A binder for this site on a bacterial STAS domain-containing protein faces a problem of mixed chemistry. The target's helices display leucines, alanines, a tryptophan and a tyrosine close to several arginines, so the binder must cover greasy surface without stranding charged groups away from water. Every structure and outcome here is computed rather than measured, with effects on binding inferred from how the modelled interfaces rate.

Target sequence: MTAALTWEKQGETLALNGELDRDTLLSFWNARQQQMSAVQTVDVSGLSHVDSAGLAMLVRLRGERPEAPFVLSGVSANLQMLMSLYGVEFEFSQNA

Starting minibinder, 64 residues: SREEEYREQFRKIFAALSAGDLTKDILKELLRIAENILSDPSISKQLRSDAEGVRFEIITFINE

The two are predicted to dock like this:
Amino acid sequence: MTAALTWEKQGETLALNGELDRDTLLSFWNARQQQMSAVQTVDVSGLSHVDSAGLAMLVRLRGERPEAPFVLSGVSANLQMLMSLYGVEFEFSQNA
Amino acid sequence: SREEEYREQFRKIFAALSAGDLTKDILKELLRIAENILSDPSISKQLRSDAEGVRFEIITFINE
């Protein structure tokens, strides 16, 4: 089986764990309406891998929620490099 | 260089995805950009993987 992405909602923080990529993202995307309710922080410190599809998903998730913005916390060096490479900017939280 | 030009095209794709007012015509144009990059046999493995990932997500958006 290929489901290597999990998530956990703790109050107003949604933690993503595992791999966020073209092979894993759809399970979260299909659940996002409920899982993002009242979320103010998406904690990405548990992601061991993010590809360009995963980054595009995060960008799209932000674009769908103009009335309920969220910040990213725990951005890895690899994710930061991918964001810099493609000019993607998120508001960050110092939650590591 | 050609890879720098493709990287700039990727930045345009991500900027468009961030804007939040995407029509299907815009998404189809973004898809053409990603597919054009993929049609070039000389691109690096990293750029090919990036373009494939972006293409996947654009197709997902078109079908929503």

Each round edits the parent, the best design so far. Residues belong to the binder unless labelled as the target's.

Round 1 tries G53W in helix 3, where glycine grazes target R22, S52 and A53. The variant comes out far behind in the prediction, with no reliable binding pose. Probably the helix lies too close to the target here to admit an indole ring.

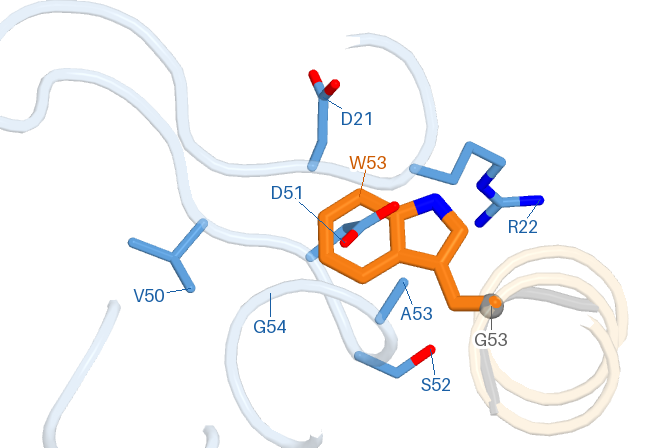
G53W overlaid on the parent's pose near target R22, S52 and A53, with the old residue gray, the new one orange and the target blue. In every panel, a dashed line is a polar contact in that particular model; only those that persist from model to model count as bonds in the text.

Round 2 makes D50Y. This helix 3 aspartate hydrogen-bonds to target Y86, rests against it, and has a backbone hydrogen bond to target S52. The predicted loss is large. The binder cannot be placed with confidence, perhaps because a bulky neutral ring cannot stand in for a compact carboxylate.

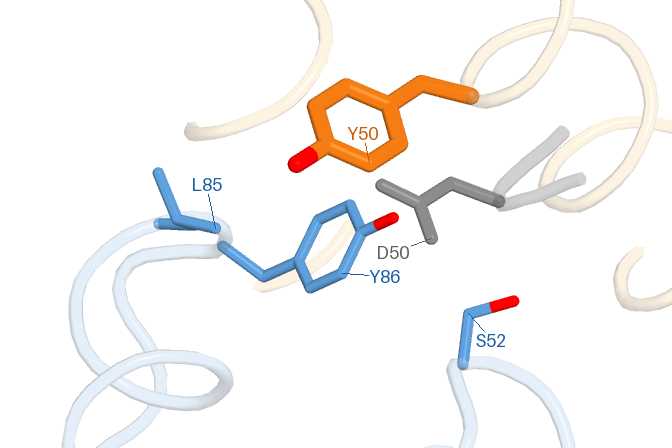
D50Y beside target S52, L85 and Y86.

In round 3, R11E reverses the charge of a helix 1 residue lying against target Y86. It is expected to reduce affinity sharply. No dependable complex emerges, though glutamate plausibly covers an aromatic ring less well than the long, cationic arginine.

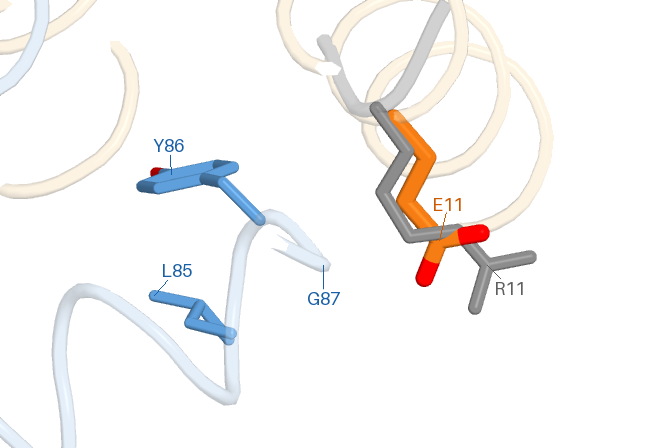
R11E on the parent's pose, near target L85, Y86 and G87.

Round 4 tests E52Q on the helix 3 glutamate that forms a salt bridge with target R22. A large predicted loss follows, and the pose becomes uncertain. Losing the charge pair may be costly in this parent, although that need not make the bridge essential in every design.

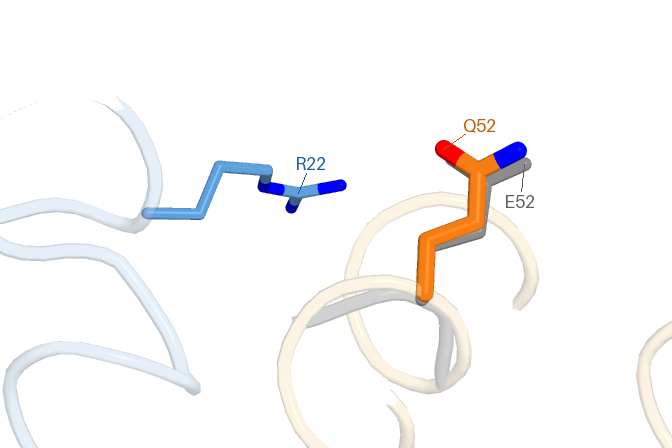
E52Q on the parent's pose, facing target R22.

Round 5 brings V54H, at a helix 3 valine whose backbone hydrogen-bonds to target S52. The prediction puts it far behind, without a trustworthy pose. Histidine has the same backbone, so that contact alone does not explain the result.

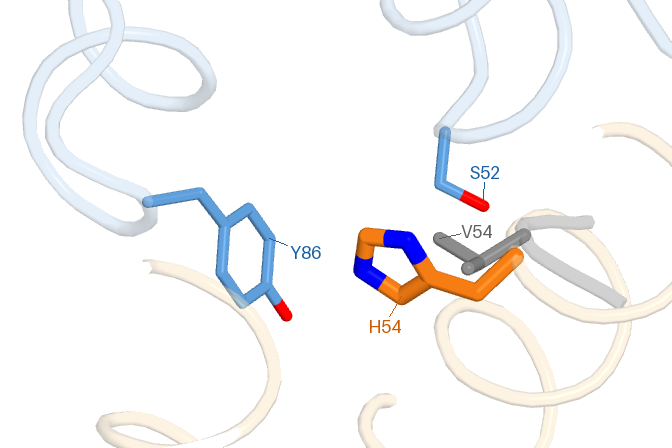
V54H on the parent's pose, near target S52 and Y86.

Round 6 revisits the partner of target S52 and Y86 with D50N. Predicted affinity falls steeply, and no convincing pose remains. Asparagine nearly matches aspartate in size, which suggests that the negative charge matters, perhaps for accepting the tyrosine's hydrogen bond.

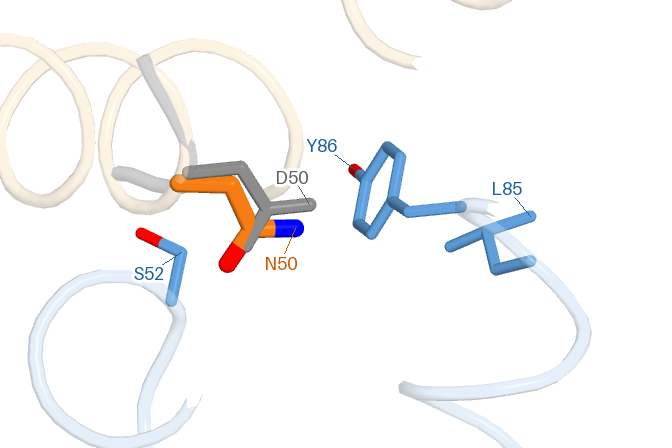
D50N on the parent's pose, beside target S52, L85 and Y86.

In round 7, F10Y adds a hydroxyl to a helix 1 ring that leans on target Y86. This variant comes out far behind in the prediction. Its placement is unreliable, but burying a hydroxyl without a partner would be a plausible cost.

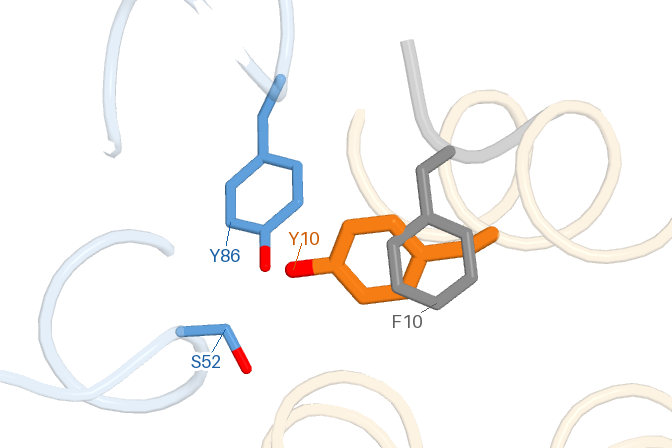
F10Y near target S52 and Y86.

Round 8 combines R11W and F61E, replacing the arginine on target Y86 and a helix 3 phenylalanine on target R60. Together they give a large predicted loss. With no credible pose and two changes at once, the cost cannot be assigned to either.

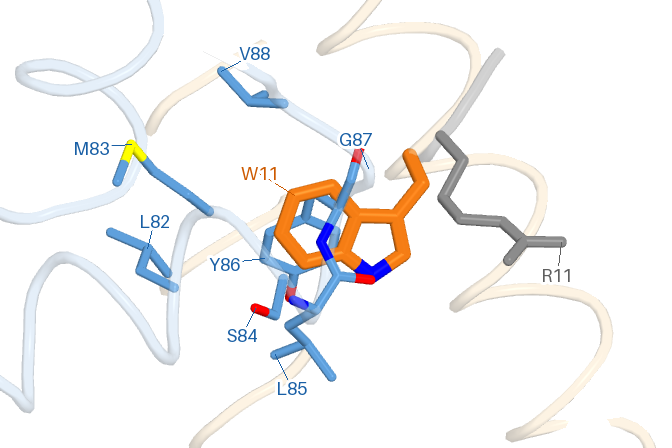
R11W on the parent's pose, near target L85, Y86 and V88.

Round 9 tries F14E in helix 1, where the ring nestles among target L55, A56, Y86 and V88. The edit is expected to reduce affinity greatly. The model settles on no clear pose, likely because a carboxylate is expensive to bury in this nonpolar patch.

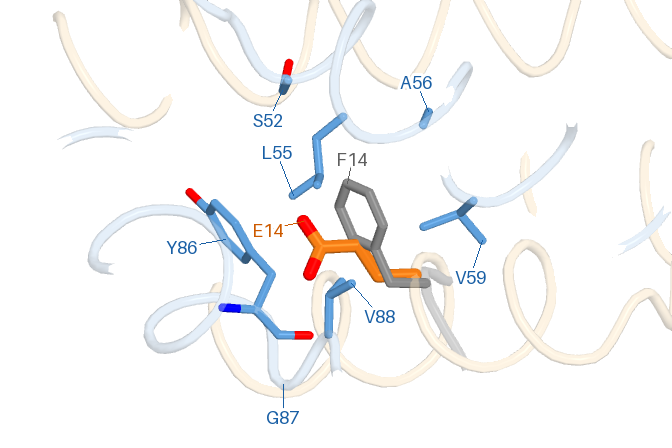
F14E on the parent's pose, among target L55, A56, Y86 and V88.

Round 10 pairs F10I with D50R, changing two neighbours of target Y86. The pair lands far behind in the prediction and has no dependable pose. The earlier results at position 50 cast suspicion on the charge reversal, but neither edit is isolated.

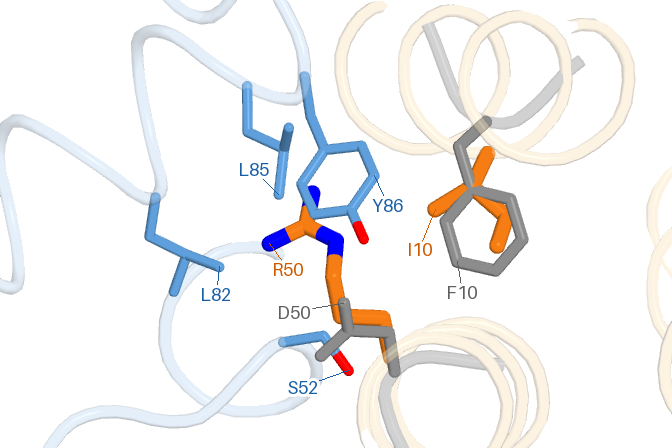
F10I and D50R on the parent's pose, near target S52, L85 and Y86.

Round 11 makes E57F, at a helix 3 glutamate lying against target A56 and M57. The predicted gain is large, and this variant becomes the parent. F57 keeps both contacts and also reaches target L25, W29 and R60. Elsewhere, F14 meets target V59, L17 meets target A56, and G20 gains a backbone hydrogen bond to target R60, while S49 loses a hydrogen bond to target R22. The likely lesson is that a largely hydrophobic hollow is better filled by a ring than by a charge that must shed water to enter.

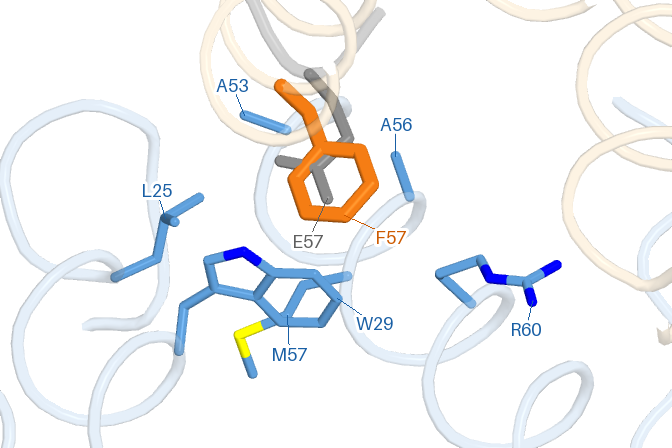
E57F among target L25, W29, A56, M57 and R60.

Round 12 combines A19V and D50E. The loop alanine has a backbone hydrogen bond to target R60, and the aspartate bonds to and presses against target S52 and Y86. The prediction is essentially level, so the parent stays. These hydrogen bonds all survive and S49 regains its bond to target R22, though E50 packs less closely. This fits a preference for an acid at position 50, with the caveat that the other substitutions were tried on a different parent.

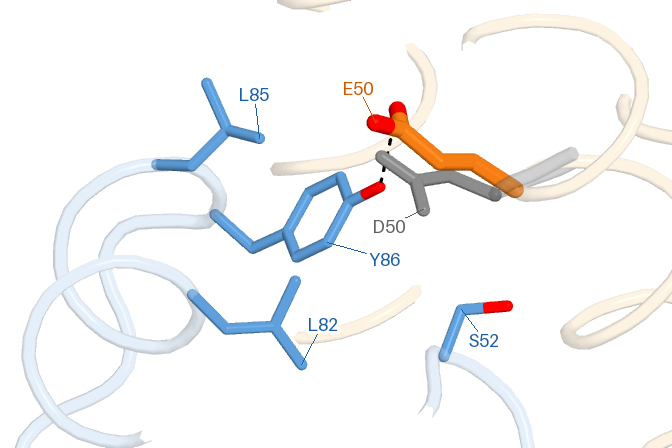
D50E beside target S52, L85 and Y86.

In round 13, G53M and F57V alter the glycine skimming target R22, S52 and A53 and the ring in the hollow by target W29. The result is a large predicted loss. M53 touches target D51 and A53, while V57 reaches only target A53 and A56. S49 and E52 lose their links to target R22, as does G20 to target R60. Methionine may wedge the helix away while valine underfills the hollow, and either could dominate.

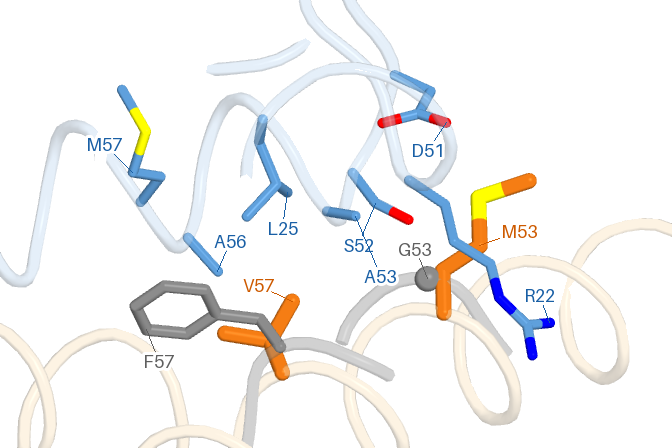
G53M and F57V near target R22, D51, A53 and A56.

Round 14 tests E52L with F56H, changing the salt bridge to target R22 and a helix 3 ring resting on target R22, L25 and L26. Predicted affinity hardly moves, and neither edit is kept. L52 only brushes target R22, but H56 lies against that arginine and hydrogen-bonds to its backbone. G20 loses its bond to target R60, and T60 leaves target L26. The new bond may offset these losses, or F57 may make this parent more forgiving than the one in round 4.

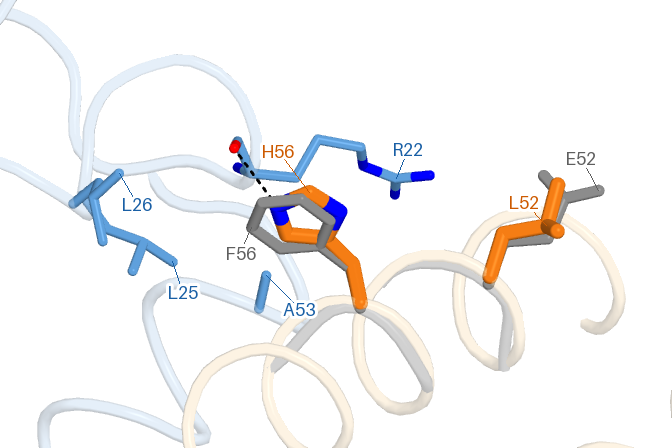
E52L and F56H near target R22, L25 and L26.

Round 15 tries F61L, where the ring now contacts target W29 and R60. Leucine comes out ahead in the prediction and is carried forward. It touches the same two residues, although the backbone bond from G20 to target R60 disappears. The contacts do not explain the gain; a smaller hydrophobe may simply fit more easily one turn from F57.

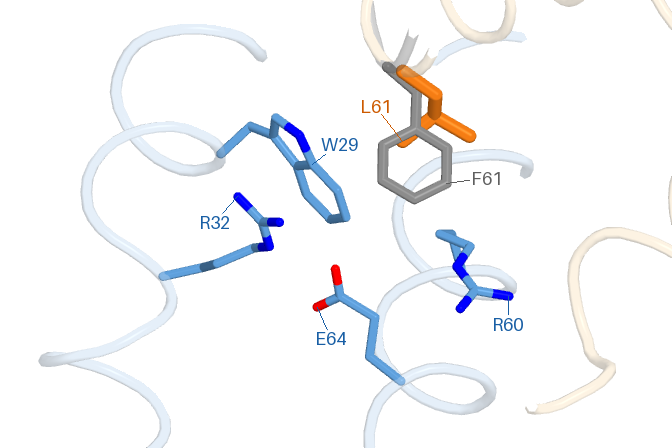
F61L near target W29, R32 and R60.

Round 16 makes S18G, at a helix 1 serine in glancing contact with target V59, R62 and G63. The prediction shows no real change, and the parent stands. Glycine still grazes target V59 and G63, suggesting that the serine side chain contributes little.

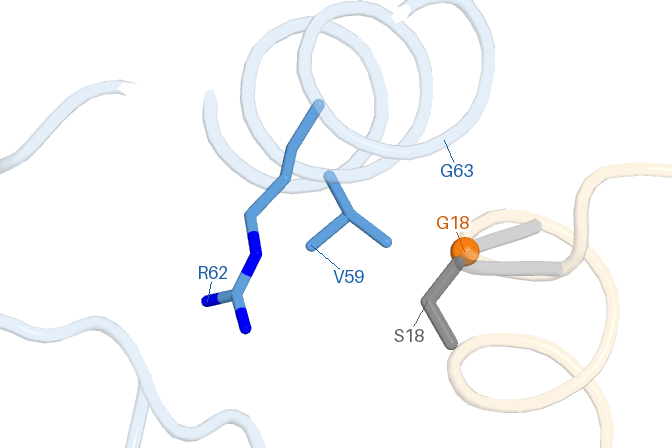
S18G near target V59, R62 and G63.

Round 17 applies F10I and F14L. Both rings touch target Y86, and F14 also meets target L55, A56, V59 and V88. The pair is expected to enhance affinity, and both edits enter the parent. I10 stays on target Y86, and L14 keeps target A56, Y86 and V88. R7 now lies against that tyrosine and hydrogen-bonds to it, while packing is lost between L17 and target A56 and between D50 and target S52. Smaller hydrophobes may let helix 1 settle around the tyrosine, but the credit belongs to the pair.

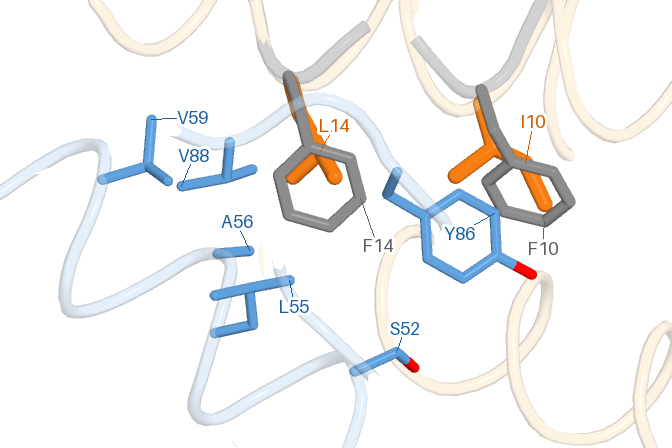
F10I and F14L near target A56, Y86 and V88.

In round 18, L17D changes a helix 1 leucine whose backbone hydrogen-bonds to target R60. The predicted loss is large. D17 scarcely reaches that arginine, and A19 loses its backbone bond to it too, despite new packing of D50 on target S52 and E64 on target W29. An acid near an arginine does not guarantee a salt bridge, and leucine probably helps hold this stretch of backbone in position.

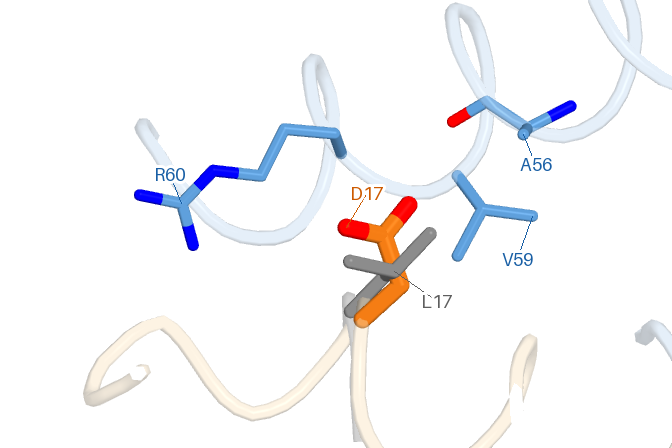
L17D near target A56, V59 and R60.

Round 19 tests S18A on the serine at the fringe of target V59, R62 and G63. It roughly ties the parent in the prediction and is not kept. Alanine lightly touches target V59 and G63, and L17 regains contact with target A56. As with glycine, the hydroxyl appears dispensable.

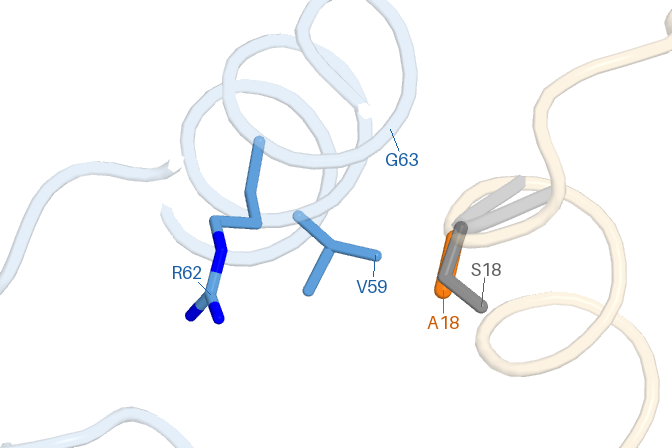
S18A near target V59, R62 and G63.

The best design overall comes from round 17 and carries F10I, F14L, E57F and F61L. It is far ahead of the start in the prediction, with a confidently modelled interface.

Final sequence: SREEEYREQIRKILAALSAGDLTKDILKELLRIAENILSDPSISKQLRSDAEGVRFFIITLINE

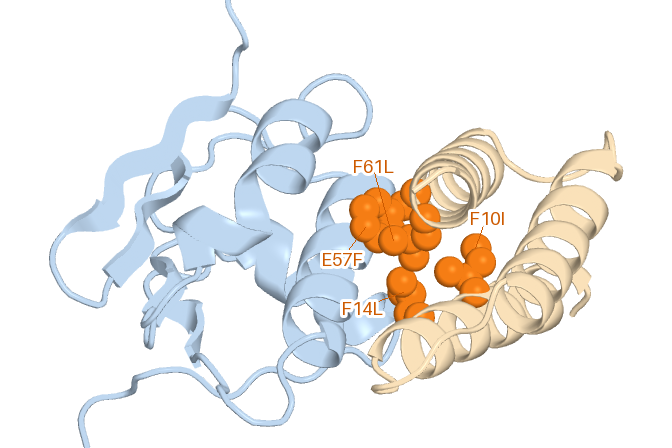
The final complex, with the target pale blue, the binder pale orange, and the side chains from F10I, F14L, E57F and F61L as orange spheres.

For this target, the predictions favor two hydrophobic anchors. In helix 3, phenylalanine at 57 fills the hollow formed by target L25, W29, A56, M57 and R60, with leucine at 61 alongside. In helix 1, medium-sized aliphatic residues at 10 and 14 cover target Y86, supported by arginines at 7 and 11 and, from helix 3, an acid at 50. The predictions also favor keeping glycine at 53, valine at 54, and leucine at 17, where the backbone engages target R60.

Position 18 accepts any of the small residues tried, and the salt bridge from 52 to target R22 seems to matter in some contexts only. The choices to avoid, as modelled, are bulk at 53, histidine at 54, loss of the negative charge at 50, a hydroxyl on the ring at 10, and acids at 11, 14, 17 or 57.